Changing an antibody Fv against a NIPSNAP domain-containing protein

The target is a NIPSNAP domain-containing protein from Pseudomonadota: MYVEERMYRLKPGTAADYLKCYENEGMKIQLKHLPHMVGYYFTEVGTLNMVVHMWAYESLDQRERCRAAMYADPAWNAYLEKSRGFLETQETRMMKCAPFFVERLKKMLAAVA

The starting Fv, with its heavy (H:) and light (L:) chains each numbered sequentially: VH: EVQLVESGGGLVQPKGSLKLSCAASGFNFENLGMNWVRQAPGKGLEWVARIYDEEDGYVTYYADSVKDRFTISRDDSQSMLYLQMNNLKTEDTAMYYCVRYAFEYWGQGTSVTVSS VL: DIQMTQSPASLSASVGETVTITCRASGNIYNVLAWFQQKQGKSPQLLVYNADNLLDGVPSRFSGSGSGTQYSLKINSLQPEDFGSYYCQHNEYKYATFGGGTKLEIK

Computed backbone of the complex, before any changes:
């Protein structure tokens, strides 16, 4: 089981507008294509103007398939056209779930499904 | 209204060069990847090249048939997509389309004829 | 690289008939498949994305289906404006691949 952490640095003062744009226009589309949102956060203290969100996959192949389908959706591209202007940088980190957390994560994901 | 308007096509001799342009309007061009697709007379569609936006590092990819001869580029300040075509061959004769990333919007095309 | 094989290459049909065009991928493409219509002298237009999602404004007589390596476009009750060429397409991060096309002609 893999967890992808995506880290966006936003233009100063735009985090609330980004989150509103995502909630109103992007989130439903993304949830249609990606199997498991693990978390979606923004910085309160420390490095400001950061959004961090995480997605779980059974395999790297599943990640590639799901993301390919998302980018093939014209509605997602319409959302990106509006939303990418908020970003200064983006990073991604592909992680494995620690052995002791695997069953806990599975229960958490099943409870919201 | 999203618009993609190609220009720069014409008649050119084999081994010659030509640069195609695509003027984009009605959307935030700088936020999306773009493609070139071509269609030889009476033939099917062939994907030619892709360029990603700045957030994805302006990464480019090419069909094997045009690799090392064609260069895709963009100017986000002018909302322009380009295709530099070098060492042209008769099999490059086609209508060339400027296409948005998900292939949801196509230009009208510009015609390129490579003939001696 | 994924290869797309589209059949038939040409098809003659009458107004009111139902036709089916097929597309086969050389490997599993997980429903990341689109269908395009191209009328004579015009640019292609997207009809279907992700195998079975109709783009807004496309008539409901069009439907896409399939999974794995085999996909179909069905056109019920053909209208005069449906004649032209049809292409399937698979999109990946690096490359896109079109099928060879199907020319749909009036009988």
């Amino acid at each position: 089981m893999y967890v992808e952490e995506r880290m966006y640095r936003l233009k100063p003062g735009t985090a609330a507008d980004y989150l509103k744009c995502y909630e109103n226009e992007g989130m439903k589309i993304q949830l249609k294509h990606l199997p498991h949102m693990v978390g979606y956060y923004f910085t309160e203290v420390g490095t400001l103007n950061m959004v961090v969100h995480m997605w779980a996959y059974e395999s790297l192949d599943q990640r590639e398939r799901c993301r390919a389908a998302m980018y093939a959706d014209p509605a997602w591209n319409a959302y990106l056209e509006k939303s990418r202007g908020f970003l200064e940088t983006q990073e991604t980190r592909m992680m494995k779930c620690a052995p002791f957390f695997v069953e806990r994560l599975k229960k958490m994901l099943a409870a919201v499904a | 209204e999203v618009q993609l308007v190609e220009s720069g096509g014409g008649l050119v001799q084999p081994k010659g060069s030509l640069k195609l342009s695509c003027a984009a309007s009605g959307f935030n061009f700088e936020n999306l990847g773009m493609n070139w697709v071509r269609q030889a007379p009476g033939k099917g569609l062939e994907w030619v090249a892709r360029i990603y936006d700045e957030e994805d590092g302006y990464v480019t990819y090419y069909a094997d048939s045009v690799k090392d001869r064609f260069t895709i580029s963009r100017d986000d300040s002018q909302s322009m997509l380009y295709l530099q075509m070098n060492n042209l061959k008769t099999e490059d004769t086609a209508m060339y389309y400027c296409v948005r990333y998900a292939f949801e919007y196509w230009g009208q095309g510009t015609s390129v004829t490579v003939s001696s | 690289d994924i290869q797309m094989t589209q059949s038939p290459a040409s098809l003659s049909a009458s107004v009111g008939e139902t036709v089916t065009i097929t597309c086969r991928a050389s490997g599993n493409i997980y429903n990341v498949l689109a269908w395009f219509q191209q009328k004579q002298g015009k640019s292609p237009q997207l009809l279907v994305y992700n195998a079975d999602n109709l783009l807004d404004g496309v008539p409901s007589r069009f439907s896409g289906s399939g999974s794995g390596t085999q996909y179909s476009l069905k056109i019920n009750s053909l209208q005069p404006e449906d004649f032209g060429s049809y292409y399937c397409q698979h999109n990946e991060y690096k490359y896109a691949t079109f099928g060879g096309g199907t020319k749909l002609e009036i009988k």

Every structure and outcome here comes from prediction, and none has been measured.

1. The first variant is H:E55L + L:V32I, in CDR-H2 and CDR-L1. The starting Fv has no reliable placement on the target, so the old residues have no contacts to describe. The predicted effect is strongly positive, and the variant becomes the current lead. H:Leu55 rests against target Arg84, Leu87 and Thr89, while L:Ile32 meets target Ala68 and Ala69. Both changes plausibly supply nonpolar surface that these patches can bury, though their shares of the gain cannot be separated.

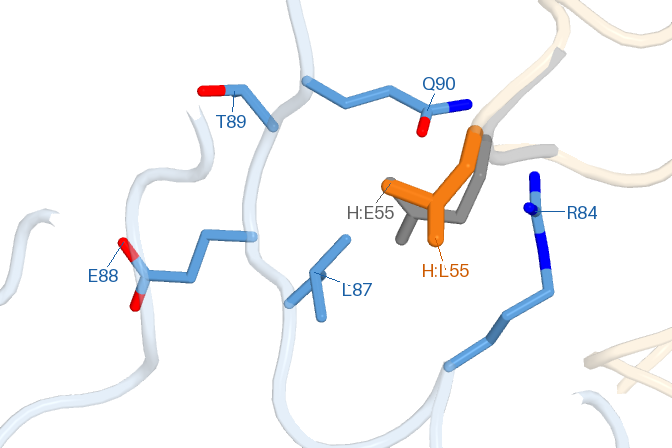
H:E55L is shown with the old side chain in gray, the new one in orange, and target Arg84, Leu87, Glu88, Thr89 and Gln90 in blue. Dashes in these pictures mark polar contacts in a single prediction; some don't hold up in repeat predictions, and the text doesn't count them.

2. H:E104I replaces a CDR-H3 glutamate that lies against target Pro74. It comes out ahead in the prediction and joins the current lead. Isoleucine keeps the proline contact, and H:Arg100 and the backbone of H:Tyr101 gain hydrogen bonds to target Asn77. A proline ring probably suits a hydrocarbon neighbor better than a carboxylate, which is costly to remove from water.

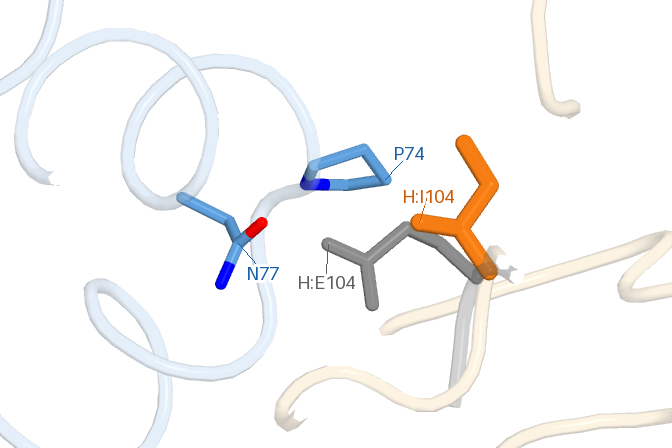
H:E104I is shown beside target Pro74 and Asn77.

3. L:Y30A + L:Y49R changes a CDR-L1 tyrosine touching target Arg65 and a framework tyrosine touching target Asp73 and Pro74. The pair is predicted to be very harmful and is dropped. The Fv can no longer be placed with confidence. Losing the broad aromatic surfaces may be the cause, and any attraction between the new arginine and target Asp73 seems insufficient to compensate.

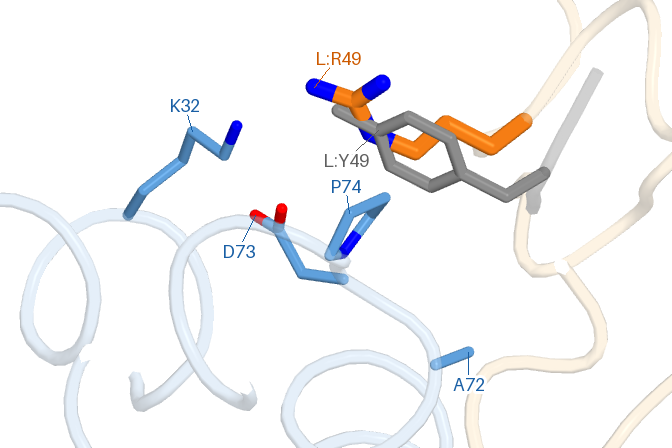
L:Y49R is shown with target Lys32, Ala72, Asp73 and Pro74.

4. H:F27L + H:L32D alters CDR-H1, where H:Phe27 contacts target Glu81 and H:Leu32 sits against target Asn77, Leu80 and Glu81. This variant is computed to be highly unfavorable, so the current lead stands. No dependable pose emerges. Aspartate would put a negative charge near target Glu81 and remove a nonpolar contact, a likely problem, although the lost phenylalanine ring could also matter.

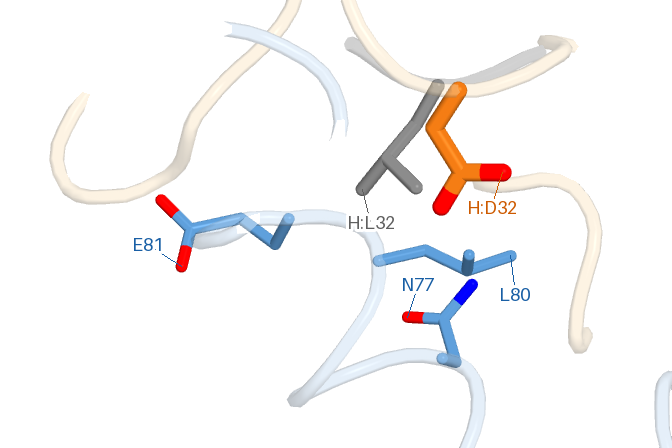
H:L32D is laid onto the earlier design's pose, beside target Asn77, Leu80 and Glu81.

5. H:N28K + H:N31R replaces two CDR-H1 asparagines. H:Asn28 hydrogen-bonds to the side chain and backbone of target Glu81, while H:Asn31 bonds to the backbone of target Glu81 and Gly85 and, through its own backbone, to target Arg84. The variant comes out far behind in the prediction and is set aside. Both new residues still reach Glu81, but the side-chain bonds of H:28 disappear, as do the bonds from H:31 to Gly85 and Arg84. H:Arg100 trades its bond to target Asn77 for a salt bridge with Glu81. Added positive charge seems a poor substitute here for well-placed hydrogen bonds.

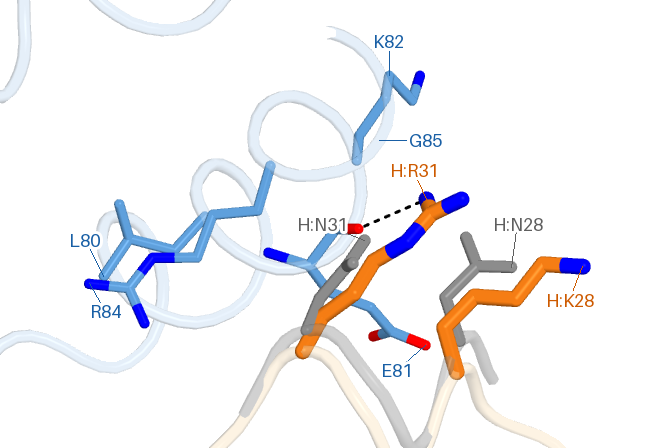
H:N28K + H:N31R is shown with target Leu80, Glu81, Lys82, Arg84 and Gly85.

6. H:N31R + H:Y101L pairs the same arginine with a change to a CDR-H3 tyrosine, which contacts target Tyr71 and bonds through its backbone to target Asn77. The predicted effect is strongly negative, and neither change is kept. H:Leu101 only grazes those residues, H:Arg31 lacks the hydrogen bond to target Gly85, and H:Asn28 loses its bond to the backbone of target Glu81. Loosening in either loop could be responsible.

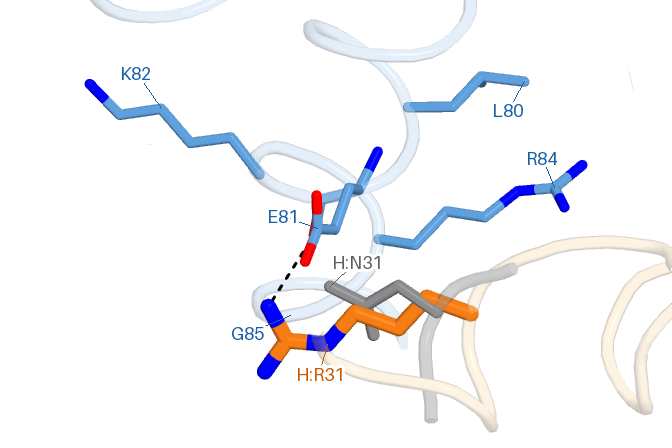
H:N31R is shown near target Leu80, Glu81, Lys82, Arg84 and Gly85.

7. H:N31F puts an aromatic ring in place of the amide that bonds to the backbone of target Glu81 and Gly85. It is computed to be very unfavorable and is discarded. Phenylalanine lies against target Glu81, Arg84 and Gly85, but its ring cannot make those hydrogen bonds. Nearby, H:Phe27, H:Asn28 and H:Leu32 also lose contacts, suggesting that the small polar residue helps seat the whole loop.

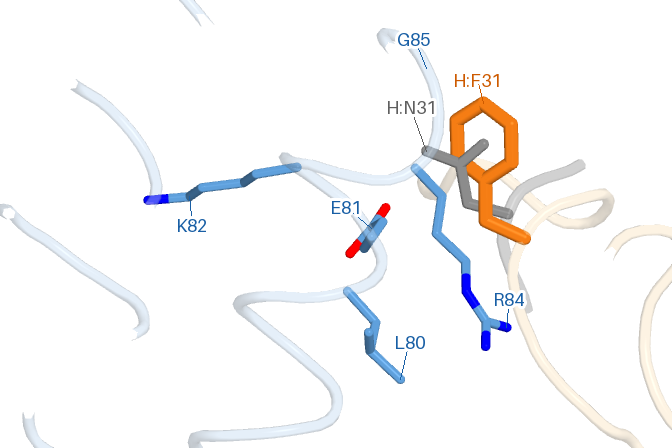
H:N31F is shown with target Leu80, Glu81, Lys82, Arg84 and Gly85.

8. H:F27G + H:A102M removes the ring beside target Glu81 and enlarges a CDR-H3 alanine that touches target Asn77. In the prediction it comes out far behind the current lead, which stays. Glycine hardly reaches Glu81. Methionine extends to target Tyr71 and Ala72, yet H:Arg100 and H:Tyr101 lose their hydrogen bonds to Asn77. The extra bulk may displace CDR-H3, or glycine may leave CDR-H1 too flexible.

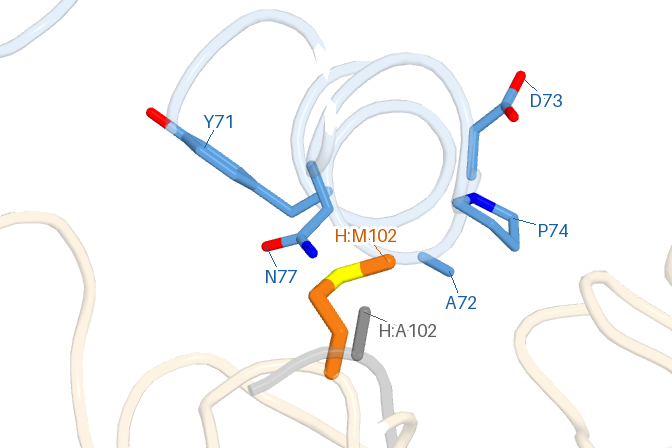
H:A102M is shown among target Tyr71, Ala72, Asp73, Pro74 and Asn77.

9. L:Y30W + L:Y49M changes the tyrosine at target Arg65 and the one at target Asp73 and Pro74. The combination is predicted to be very harmful and is not carried forward. Both replacements keep those partners, but the heavy chain loses hydrogen bonds to target Asn77 and Arg84 while gaining one to target Gln90. The local contacts do not explain so large a setback.

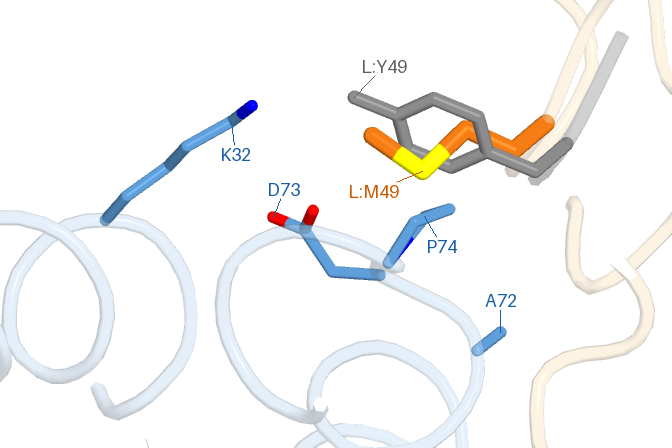
L:Y49M is shown with target Lys32, Ala72, Asp73 and Pro74.

10. H:N31R now appears alone, replacing the asparagine bonded to target Glu81, Arg84 and Gly85. Its predicted effect is strongly negative, leaving the current lead in place. Arginine keeps the bonds to Glu81 and Arg84 but not to Gly85, and neighboring CDR-H1 residues lose contacts with target Leu80 and Glu81. This change by itself could therefore account for variants 5 and 6. Like phenylalanine, arginine seems to disturb the loop's fit in this lead.

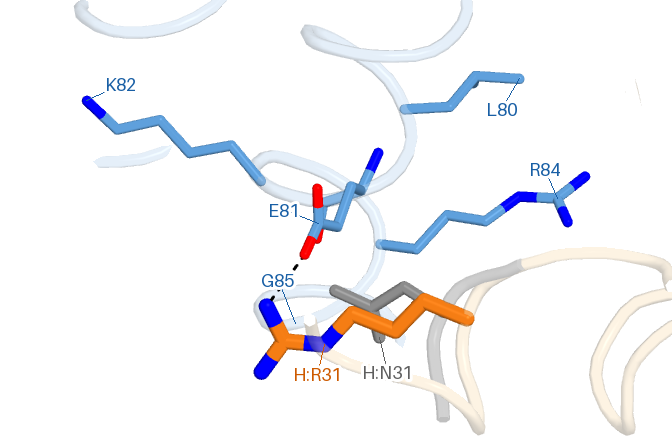
H:N31R is shown beside target Leu80, Glu81, Lys82, Arg84 and Gly85.

11. H:Y101L + L:N91F changes the tyrosine that meets target Tyr71 and Asn77, along with a CDR-L3 asparagine that has no consistent target contact. The pair is computed to be favorable and becomes the current lead. L:Phe91 settles against target Ala68, Tyr71 and Ala72, while H:Leu101 still touches Tyr71 without the bond to Asn77. CDR-H2 gains hydrogen bonds to target Tyr71 and Gln90, and H:Asn31 no longer bonds to target Arg84 or Gly85. The new ring plausibly covers an underused nonpolar patch, perhaps with leucine making room, but neither change is tested alone.

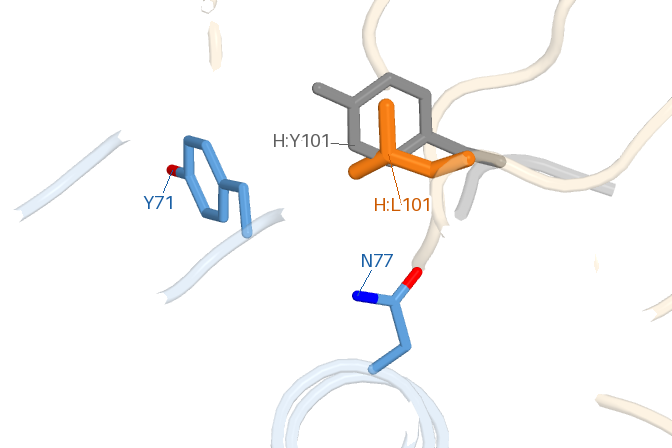
H:Y101L is shown with target Tyr71 and Asn77.

12. H:N31R + L:E92G replaces the asparagine now contacting target Glu81 and Arg84, plus a CDR-L3 glutamate that only brushes target Ala68. The variant is predicted to be harmless but no help, so it is not adopted. Glycine stays marginal at Ala68. H:Arg31 keeps the bond to the Glu81 backbone and adds one from its own backbone to Arg84, while H:Asn28 loses bonds to Glu81. Gains and losses may roughly cancel.

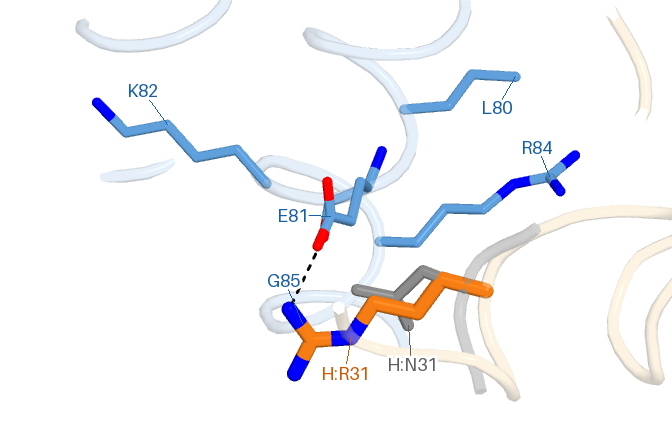
H:N31R is shown against target Leu80, Glu81, Lys82, Arg84 and Gly85.

13. H:N31R is next made alone in this lead, where H:Asn31 touches target Arg84 and bonds to the backbone of target Glu81. It comes out about level in the prediction, and asparagine stays. Again a backbone bond to Arg84 appears as H:Asn28 loses bonds to Glu81. The contrast with variant 10 may arise because H:Asn31 has already given up its bond to target Gly85 and has less to lose. A change's effect depends on the design that receives it.

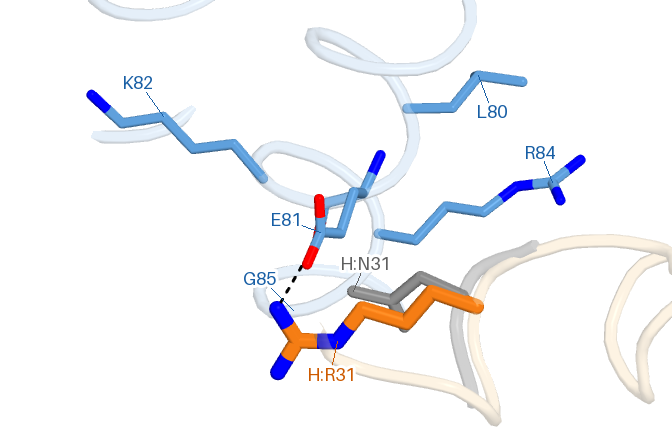
H:N31R is shown alongside target Leu80, Glu81, Lys82, Arg84 and Gly85.

14. H:N28K + H:N31R again replaces both asparagines that hydrogen-bond to target Glu81. The predicted effect is roughly neutral, and the current lead is retained. H:Lys28 bonds only through its backbone, while H:Arg31 adds a backbone bond to target Arg84 and H:Arg100 forms a salt bridge with Glu81. Compared with variant 5, the added contacts around target Tyr71 and Gln90 may make the Fv less reliant on CDR-H1.

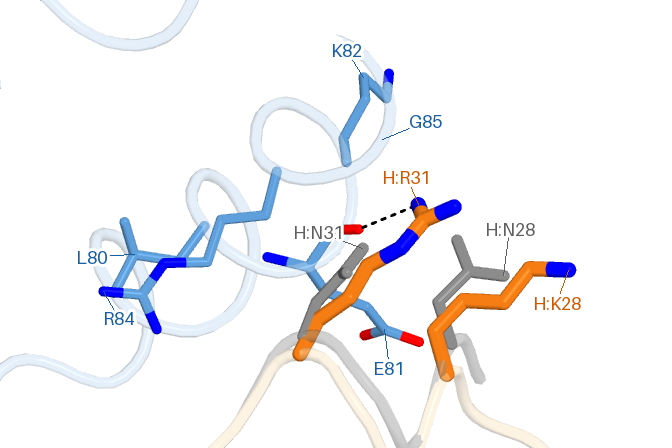
H:N28K + H:N31R is shown near target Leu80, Glu81, Lys82, Arg84 and Gly85.

15. L:Y49L + L:Y93G changes the framework tyrosine against target Asp73 and Pro74 and a CDR-L3 tyrosine against target Tyr71. Computed to be highly unfavorable, the variant is dropped. It yields no trustworthy pose from which to read contacts. Either lost ring could be responsible, and glycine may also loosen CDR-L3.

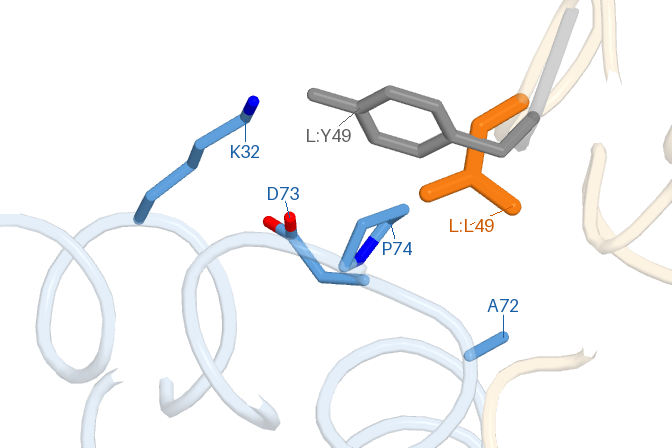
L:Y49L is laid onto the earlier design's pose, with target Lys32, Ala72, Asp73 and Pro74.

The best design overall is variant 11, carrying H:E55L + H:Y101L + H:E104I + L:V32I + L:N91F. It comes out far ahead of the start in the prediction and has a confidently modelled interface.

Its sequence is: VH: EVQLVESGGGLVQPKGSLKLSCAASGFNFENLGMNWVRQAPGKGLEWVARIYDELDGYVTYYADSVKDRFTISRDDSQSMLYLQMNNLKTEDTAMYYCVRLAFIYWGQGTSVTVSS VL: DIQMTQSPASLSASVGETVTITCRASGNIYNILAWFQQKQGKSPQLLVYNADNLLDGVPSRFSGSGSGTQYSLKINSLQPEDFGSYYCQHFEYKYATFGGGTKLEIK

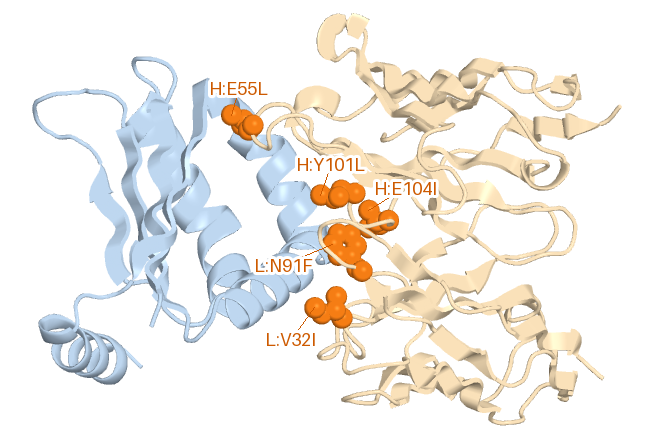
The final complex shows the target in pale blue, the binder in pale orange, and side chains that differ from the start as orange spheres.

Against this target, the predictions favor nonpolar side chains at several patches. H:Leu55 lies by target Leu87 and Thr89, H:Ile104 on target Pro74, and L:Ile32 by target Arg65 and Ala69, while L:Phe91, L:Tyr93 and H:Leu101 gather around target Tyr71. Of these, only H:Ile104 is supported by an isolated change. Polar contacts complete the modelled interface: H:Asp53 and H:Asp56 form salt bridges with target Arg84, and H:Asn28 and H:Asn31 hydrogen-bond to target Glu81. Small amides are the safer choice at H:28 and H:31, where larger residues are at best neutral.

The predictions also favor keeping the tyrosines at L:30, L:49 and L:93, the ring at H:27, leucine rather than an acid at H:32, and a small residue at H:102, although all of that evidence comes from paired changes. They give no support to adding positive charge simply because a target acid is nearby.